# Mutations at the interface of a minibinder and a transglycosylase SLT domain-containing protein

## The starting design

The starting design was a helical minibinder of 89 residues, set against a transglycosylase SLT domain-containing protein. All structures and binding effects described here are model predictions, and experiments might show otherwise.

Target sequence: MKRTFVTVAAGLAVLIAAGQARADCFDEAAKYQKVNPLILRAIAWQESHNRPDAQHKNANGSTDYGVMQINSIHLPVLAQYGISQGTLMEPCKNVYIAAWHLRRQMNKYGNTWQAVGAYHSETPALRDKYAMQIAAILRKWNLMPAAAR

Starting binder sequence: MLAALLRSSRGRRYYESYRRNRRRFERLRERLRGRGVSEEEIERLFDKFFDELTRFSPDDFDDEEVVEAFRITVEDLLRNPREWRERLR

Here is the predicted structure of the unmutated complex.
């Protein structure tokens, strides 16, 4: 099964073309990865309040990069596609990579709120807390979907 | 060892939550020992849980929520030991 591999490669090609507007990046990345663009926007708000320059050093020595707070633990896999640490700080590329990461979780857990939580933590108690935080943002925006699609 | 938590203001707040509830965390540690979980795996579980917890604002968790989240994590490990052994590598 190479769906995840193909998905990342195709997402990178779109990143080169899509450096124009933040709204376009969320919609295009979501469309390509078949994830809900509103969930991506809620993640951006939760993770960084939409700040593309955000960086956060974690207790274990890893760093979360950019608007979607992509963790540096993913750098070895991303390097296979020519994506460096600096690339993670480019706002649209950060969003495309986050959509790819969310799709990987949805492939593993189904199109469920558990997959949304797994974007941040796969430890069930913490995963479920994160899913609740994302859902709360969507409720405040009056945009809560019936399913985490 | 949870000493890494003392390196940041977030970590210090979670470390104090741990200290206030040390006896409850010790009971959970003993439960893991009683089910045959090695000291090495127990320490890795504490490290992983708190590493992940510090990726949340301390304002998102009161003391009860921290202890309950860890208790649930212990139960998940005991129910799924092969999965957790891989995650704790």
């Amino acid at each position: 099964m190479k769906r995840t591999f193909v998905t990342v490669a195709a997402g990178l090609a779109v990143l080169i073309a899509a450096g124009q507007a933040r709204a376009d990046c969320f919609d295009e990345a979501a469309k390509y990865q078949k994830v809900n663009p509103l969930i991506l926007r809620a993640i951006a708000w939760q993770e960084s309040h939409n700040r593309p320059d955000a960086q956060h050093k974690n207790a274990n020595g890893s760093t979360d990069y950019g608007v979607m707070q992509i963790n540096s633990i993913h750098l070895p896999v991303l390097a296979q596609y020519g994506i460096s640490q600096g690339t993670l700080m480019e706002p649209c590329k950060n969003v495309y990579i986050a959509a790819w990461h969310l799709r990987r979780q949805m492939n593993k857990y189904g199109n469920t709120w558990q997959a949304v939580g797994a974007y941040h933590s796969e430890t069930p108690a913490l995963r479920d807390k994160y899913a609740m935080q994302i859902a709360a943002i969507l409720r405040k925006w009056n945009l809560m979907p019936a399913a985490a699609r | 060892m949870l000493a890494a938590l003392l390196r940041s203001s977030r970590g210090r707040r979670y470390y104090e939550s741990y200290r206030r509830n040390r006896r409850r965390f010790e009971r959970l540690r003993e439960r893991l020992r009683g089910r045959g979980v090695s000291e090495e795996e127990i320490e890795r579980l504490f490290d992983k849980f708190f590493d992940e917890l510090t990726r949340f604002s301390p304002d998102d968790f009161d003391d009860e929520e921290v202890v309950e989240a860890f208790r649930i994590t212990v139960e998940d490990l005991l129910r799924n030991p092969r999965e957790w052994r891989e995650r704790l590598r």

The binder met the target largely through helix 3 and the loop after it. Binder E52 hydrogen-bonded to target S121 and T123, binder R55 formed a salt bridge with target D64, and binder F56 lay among target H120, L126, K129, Y130 and Q133. Helices 4 and 5 ran beside the target stretch from E122 to K129, while R10 in helix 2 rested on target H56.

## D51L and F56D

In the predictions, D51L with F56D appeared to compromise binding severely relative to the start. L51 in helix 3 still lay against target N60, but D56 lost the phenylalanine's broad packing, only grazing target H56, N58 and H120, and the binder shifted. A short, charged side chain probably suited this partly nonpolar surface poorly, although the mutations were not separated. Neither was kept.

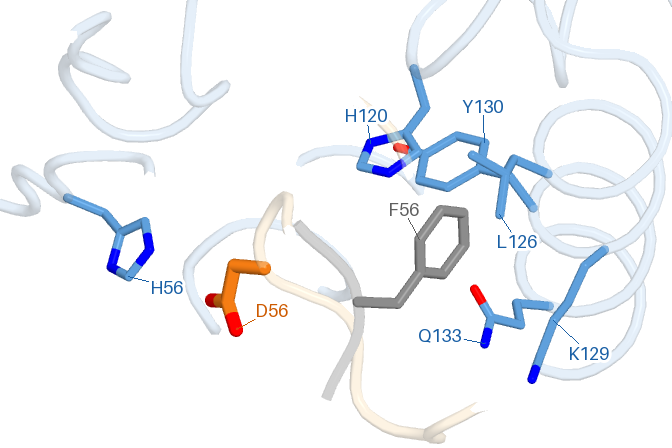
Binder F56D near target H120, L126, K129 and Y130, with the old side chain in gray, the new one in orange and target residues in blue. Dashes in these pictures mark polar contacts in a single prediction; the text counts only contacts that most of the models share.

## L77Y and R87N

Predicted affinity following L77Y and R87N turned out higher, and this became the best design so far. Position 77 in helix 4 had no lasting contact with the target before or after. In helix 5, N87 gave up the arginine's packing against target E122 and hydrogen bond to T123. Elsewhere, binder L53 met target L126, binder W84 met target T123, and binder E52 bonded to the T123 backbone. The benefit may therefore have been indirect, and could not be assigned to either mutation.

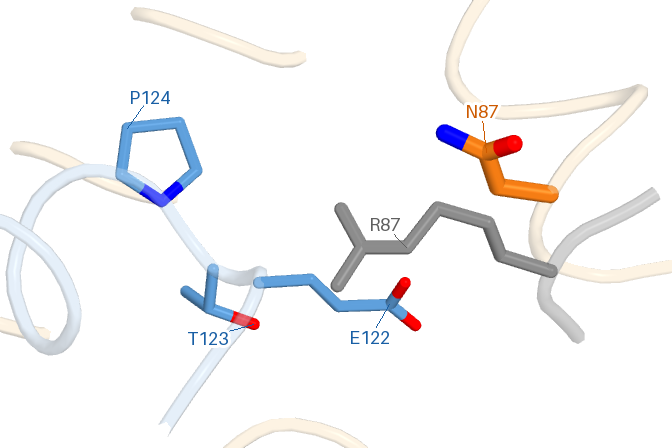
Binder R87N beside target E122, T123 and P124.

## F56L

In the F56L variant, modelled recognition of the target was far poorer than in the best design so far. The loop phenylalanine had spanned target H120, L126 and Y130 and their neighbours, whereas with leucine the binder could not be placed reliably. Hydrophobicity alone seemed insufficient, suggesting a need for the size and flat face of a ring.

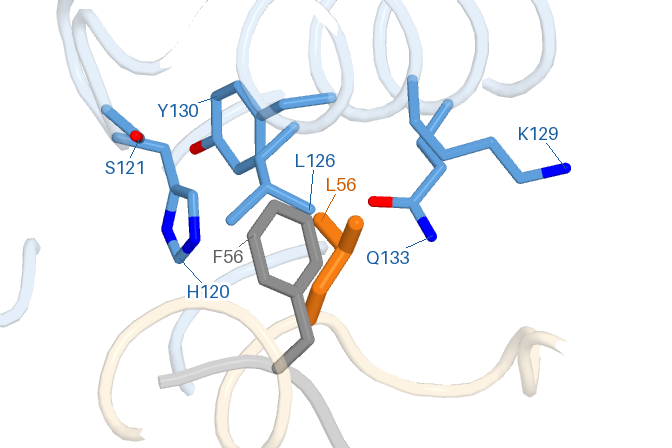
Binder F56L among target H120, S121, L126, K129, Y130 and Q133.

## L53R, R55H, F56T and T73L

The binder with L53R, R55H, F56T and T73L was predicted to be a far weaker hit than the best design so far. Binder L53 had touched target L126, R55 had paired with target D64, F56 had covered target H120 and Y130, and T73 in helix 4 had rested on target T123. No dependable arrangement of the complex emerged, so the share of each mutation remained unknown.

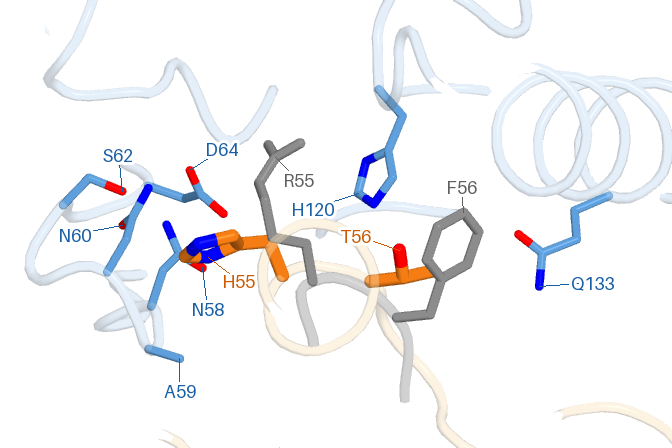
Binder F56T and R55H, overlaid on the earlier design's pose, near target N58, D64, H120 and Q133.

## R55A

R55A appeared to compromise predicted binding and was not retained. Alanine in helix 3 still touched target H120, but lost the salt bridge to target D64, the packing against N58 and the hydrogen bonds with H120. New contacts elsewhere, including binder M1 against target A59, apparently did not compensate for the long, charged side chain.

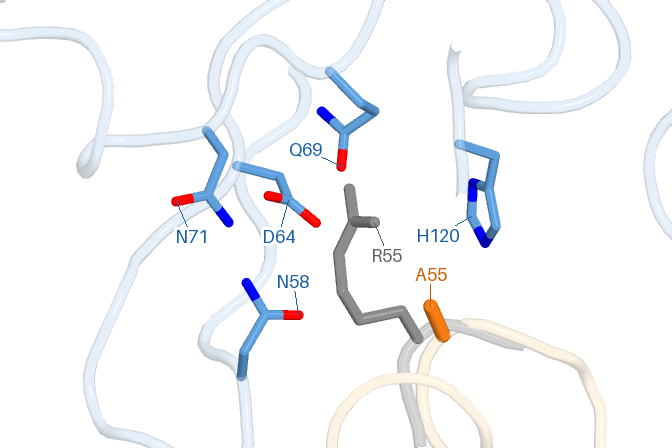
Binder R55A facing target N58, D64 and H120.

## R55Q

Computed affinity following R55Q turned out much lower than that of the best design so far. Glutamine only brushed target N58 and H120 and, being neutral, could not replace the salt bridge to D64. Polarity alone thus seemed inadequate, though the contacts did not explain why glutamine fared worse than alanine.

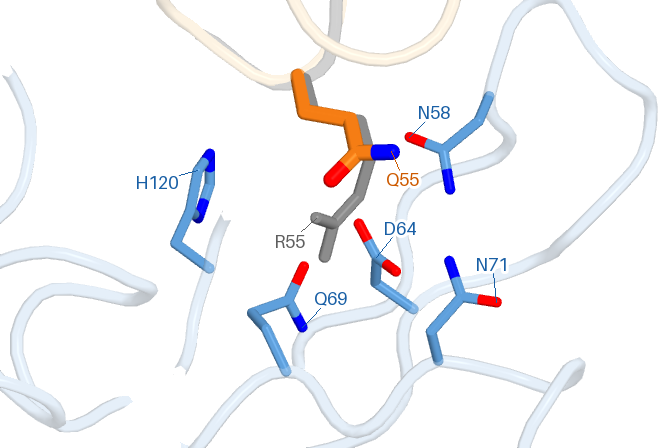
Binder R55Q with target N58, D64, Q69, N71 and H120.

## R10L and F56Y

In the variant carrying R10L and F56Y, predicted recognition was far poorer, and the pair was dropped. L10 in helix 2 lost contact with target H56. Y56 kept a ring against target H120, L126 and Y130 and added hydrogen bonds to target S121 and the L126 backbone, while binder E52 lost its own bond to S121. This design alone could not show which change mattered.

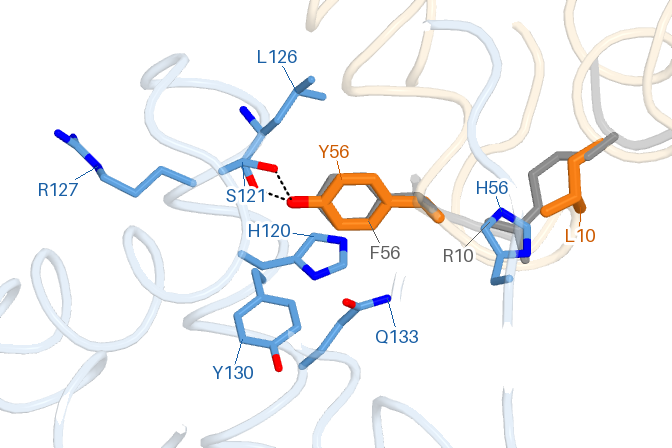
Binder F56Y and R10L with target H56, H120, S121, L126 and Y130.

## R10L

The binder with R10L alone was a far weaker predicted hit than the best design so far. The only evident change was the lost contact with target H56, whose ring a long arginine can plausibly reach where leucine cannot. R10L was therefore enough to account for the preceding result, leaving the effect of the tyrosine unresolved.

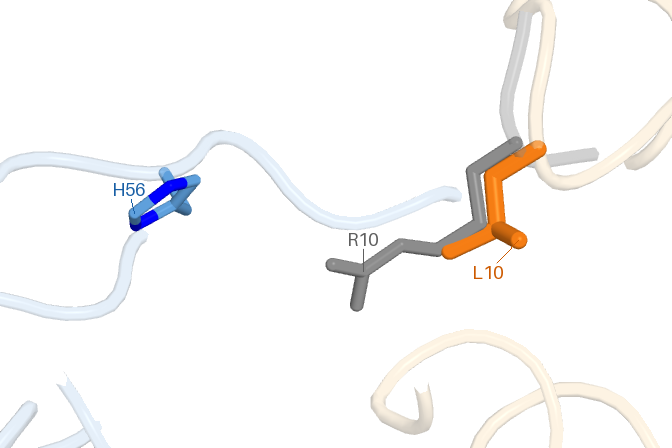
Binder R10L beside target H56.

## I72K

According to the model, I72K appeared to boost binding, and it was carried forward. The isoleucine in helix 4 had packed against target A125, which the lysine only skimmed, while binder D76 regained a contact with target P124 present in the starting design. A flexible, charged residue may have suited the rim of the interface, but the contacts offered little explanation.

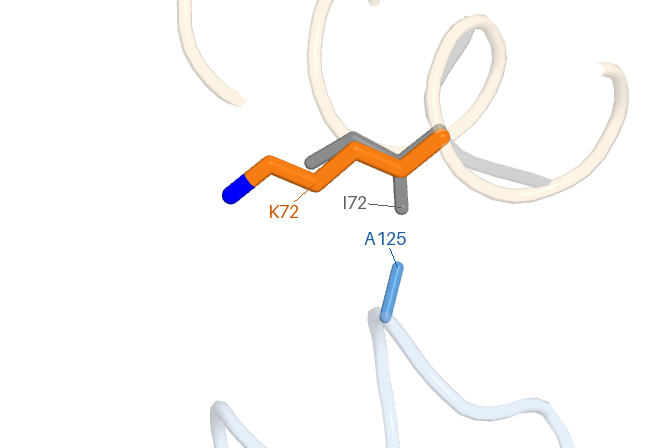
Binder I72K next to target A125.

## R55K

Predicted affinity following R55K turned out lower, so arginine stayed. Lysine preserved the positive charge, the packing against target N58 and H120, and the bond from its own backbone to H120. It lacked the salt bridge to target D64 and the side-chain bond to the H120 backbone. Arginine's longer reach and forked guanidinium group were probably needed to engage both partners.

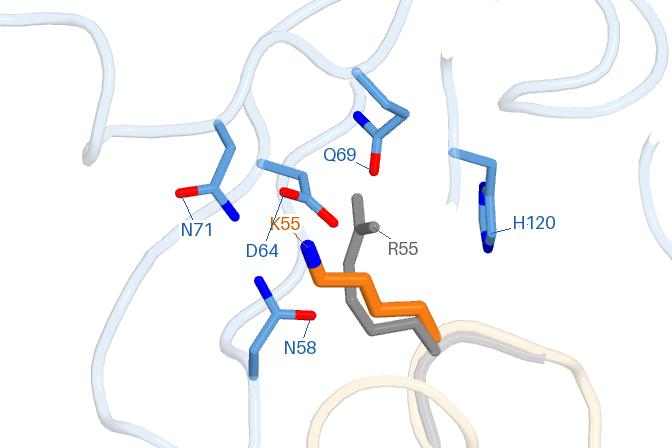
Binder R55K opposite target N58, D64 and H120.

## A4W, T54S, D59E and N87R

In the variant combining A4W, T54S, D59E and N87R, modelled recognition was better, making it the best design so far. W4 in helix 1 packed against target A59, which alanine had scarcely reached, and the restored R87 lay against target E122 and P124. Binder S54 in helix 3 remained marginal to the interface, and binder E59 in the loop stayed clear of it.

Binder R7 and S8 also engaged the target around N58 and A59, with S8 bonding to the A59 backbone, while binder F56 drew away from target K129 and Q133. A footprint extended toward the binder's N terminus was a plausible source of the gain, but no mutation was isolated.

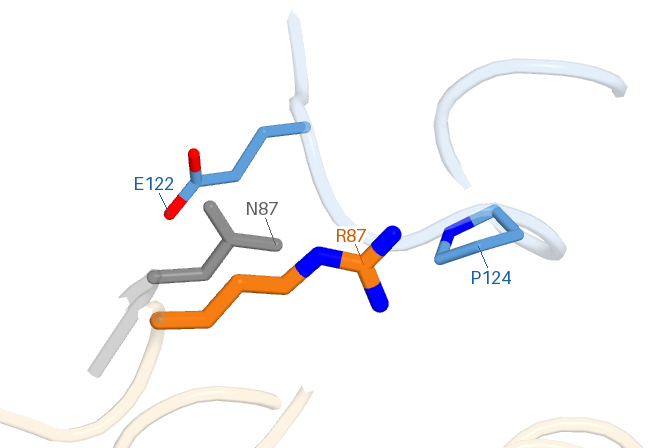
Binder N87R alongside target E122 and P124.

## E65D

The binder with E65D was computed to be a much weaker hit than the best design so far. The glutamate in helix 4 had formed a salt bridge with target K129, and aspartate, with the same charge but one methylene fewer, apparently fell short. Binder R7 and S8 also lost their hold on target N58 and A59, suggesting that the effect spread across the interface.

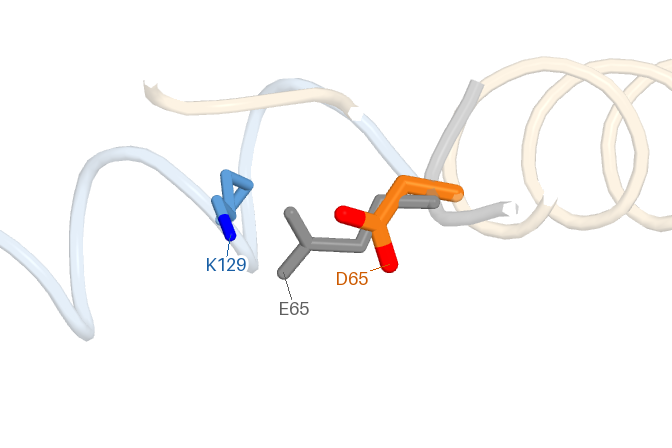
Binder E65D near target K129.

## S8E, K48T, S54F and F61W

Together, S8E, K48T, S54F and F61W appeared to compromise predicted binding severely. Binder S8 had bonded to target A59, K48 in helix 3 had formed a salt bridge with target E122, S54 had grazed target A59, and the loop residue F61 had covered target L126 and K129. The variant found no convincing position on the target. Lost polar contacts or crowding by larger rings could each have contributed.

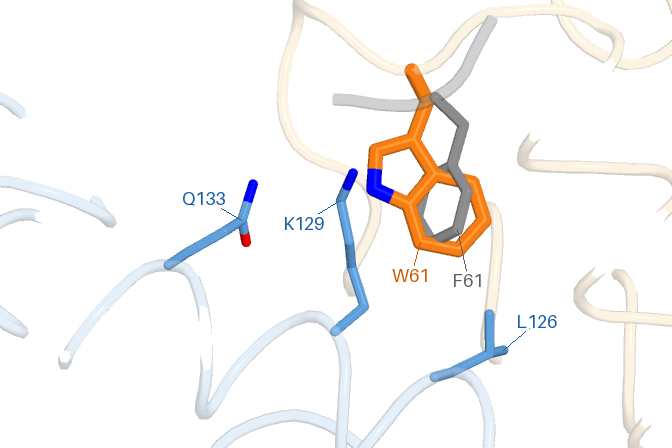
Binder F61W, superimposed on the earlier design's pose, with target L126, K129 and Q133.

## T73Y

Modelled affinity following T73Y turned out far lower than that of the best design so far. The compact threonine in helix 4 had fitted against target T123, and with tyrosine the binder's placement became uncertain. The likeliest reading was that the space beside this target loop could not hold a large ring.

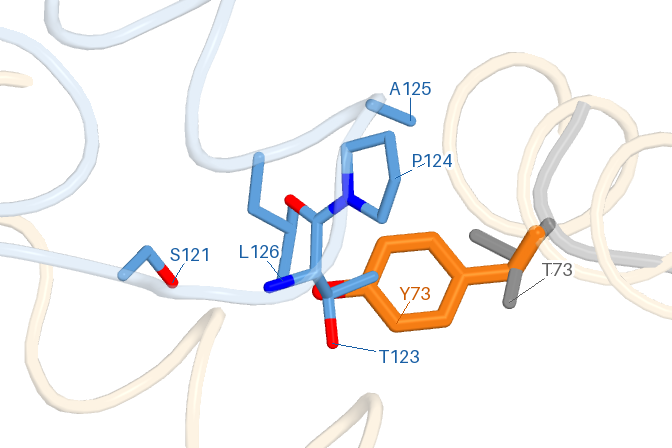
Binder T73Y, laid onto the earlier design's pose, near target S121, T123, P124, A125 and L126.

## S8T

In the S8T variant, predicted recognition was intact but essentially no better, so serine remained. In the loop after helix 1, threonine kept the packing against target N58 and A59 but lost the hydrogen bond to the A59 backbone. Binder R7 bonded to that backbone instead, perhaps offsetting the loss.

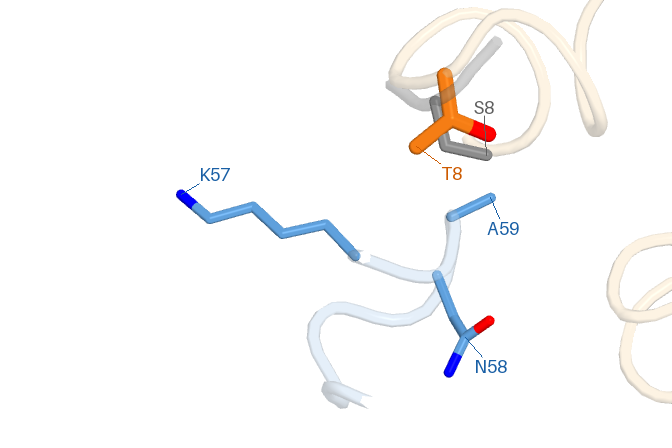
Binder S8T beside target K57, N58 and A59.

## F56Y

The binder with F56Y was predicted to be comparable to the best design so far and did not replace it. Tyrosine reproduced the phenylalanine's packing against target H120, S121, L126 and Y130, and added hydrogen bonds to S121 and the L126 backbone. These may only have repaid the cost of removing the hydroxyl from water. The result was consistent with R10L having driven the earlier paired loss, although the surrounding sequence had since changed.

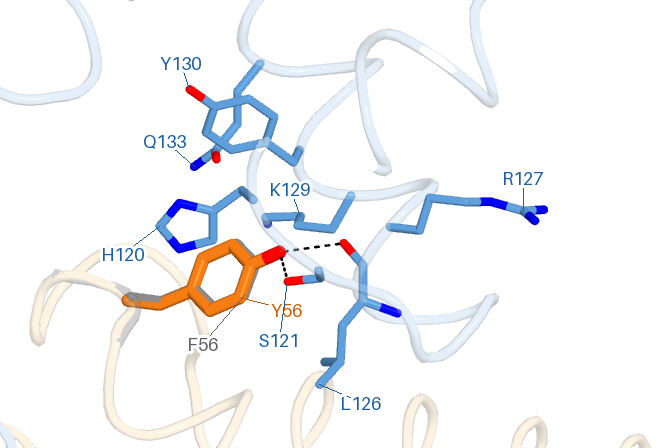
Binder F56Y among target H120, S121, L126 and Y130.

## F56S and D76K

In the predictions, F56S with D76K appeared to weaken binding greatly. Serine removed the ring that had lain against target H120, L126 and Y130, and lysine reversed the charge of a helix 4 residue in light contact with target P124. No reliable binding mode was found. Loss of the ring fitted the earlier results at binder position 56, but a contribution from D76K could not be excluded.

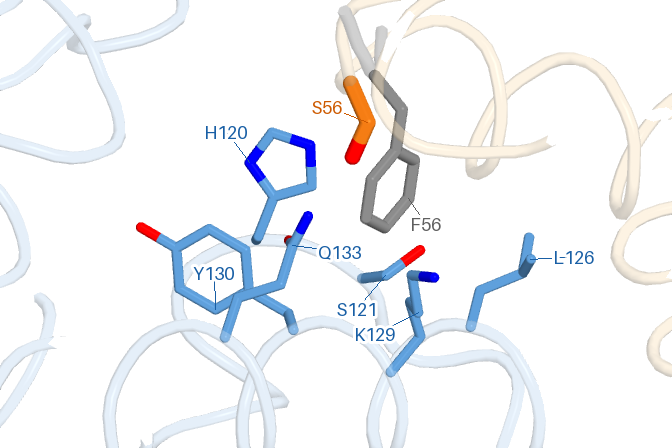
Binder F56S, overlaid on the earlier design's pose, with target H120, S121, L126 and Y130.

## D51T

Predicted affinity following D51T turned out about unchanged, and the mutation was not adopted. The aspartate in helix 3 had both touched and hydrogen-bonded to target N60, whereas threonine kept only the packing. Neither that bond nor the negative charge seemed to contribute much.

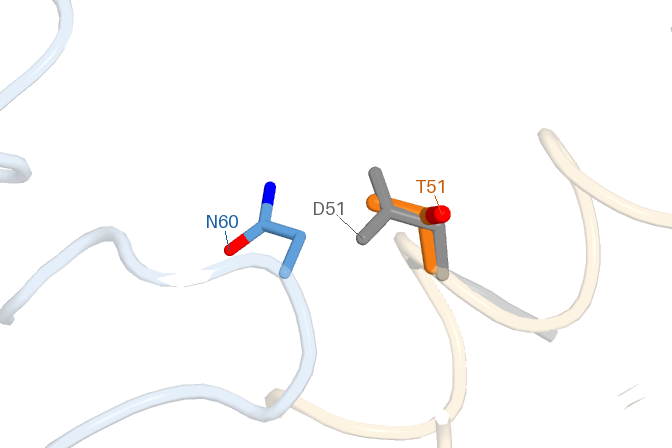
Binder D51T next to target N60.

## T73N

In the T73N variant, computed recognition was far poorer than in the best design so far. Asparagine made only glancing contact with target T123, and binder R7 and S8 disengaged from target N58 and A59. Since a polar residue of similar size fared badly, as bulky tyrosine had, threonine's branched shape and methyl group probably mattered as well as its smallness.

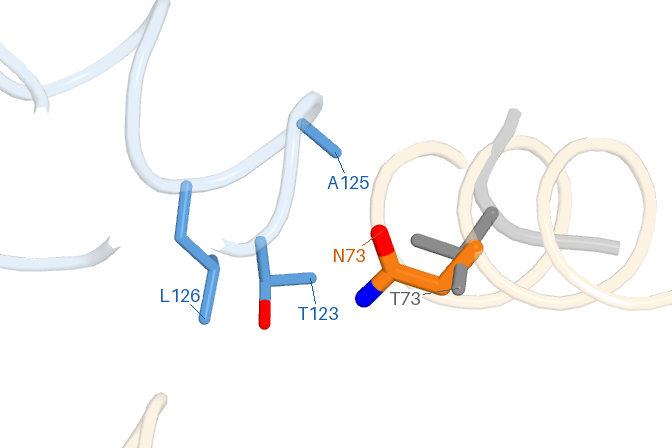
Binder T73N near target T123, A125 and L126.

## The final design

The best design overall was the one obtained with A4W, T54S, D59E and N87R. It differed from the start by A4W, T54S, D59E, I72K and L77Y, position 87 having returned to arginine. It was predicted to bind far better than the starting design, and its interface was modelled with confidence.

Final binder sequence: MLAWLLRSSRGRRYYESYRRNRRRFERLRERLRGRGVSEEEIERLFDKFFDELSRFSPEDFDDEEVVEAFRKTVEDYLRNPREWRERLR

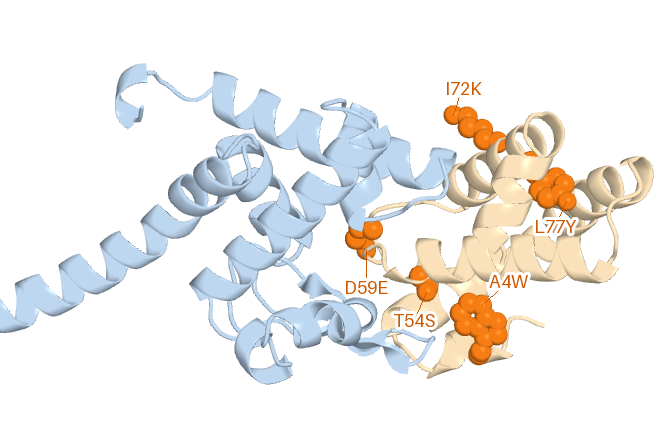
The whole final complex, with the target in pale blue, the binder in pale orange and side chains that differ from the start as orange spheres.

## What the target wanted from a binder

The predictions favored an interface built around binder R55 and F56. Position 55 needed arginine, apparently to link target D64 with the H120 backbone, and even lysine fell short. Position 56 needed an aromatic ring against target H120, L126 and Y130, with phenylalanine and tyrosine serving about equally. Around this core, the predictions favored a long arginine at binder position 10 against target H56, glutamate at 65 reaching target K129, and a compact threonine at 73 against target T123. Binder E52 and F61 also contacted the target, but neither was tested alone.

The periphery allowed more freedom. Binder positions 8 and 51 accepted threonine, lysine was preferred to isoleucine at 72, and W4 and R87 added contacts within a favorable group of mutations. The changes to avoid, as modelled, were removing the ring at 56, putting a bulky ring or an amide at 73, and shortening the side chains at 10, 55 or 65, even with the charge preserved as in R55K and E65D.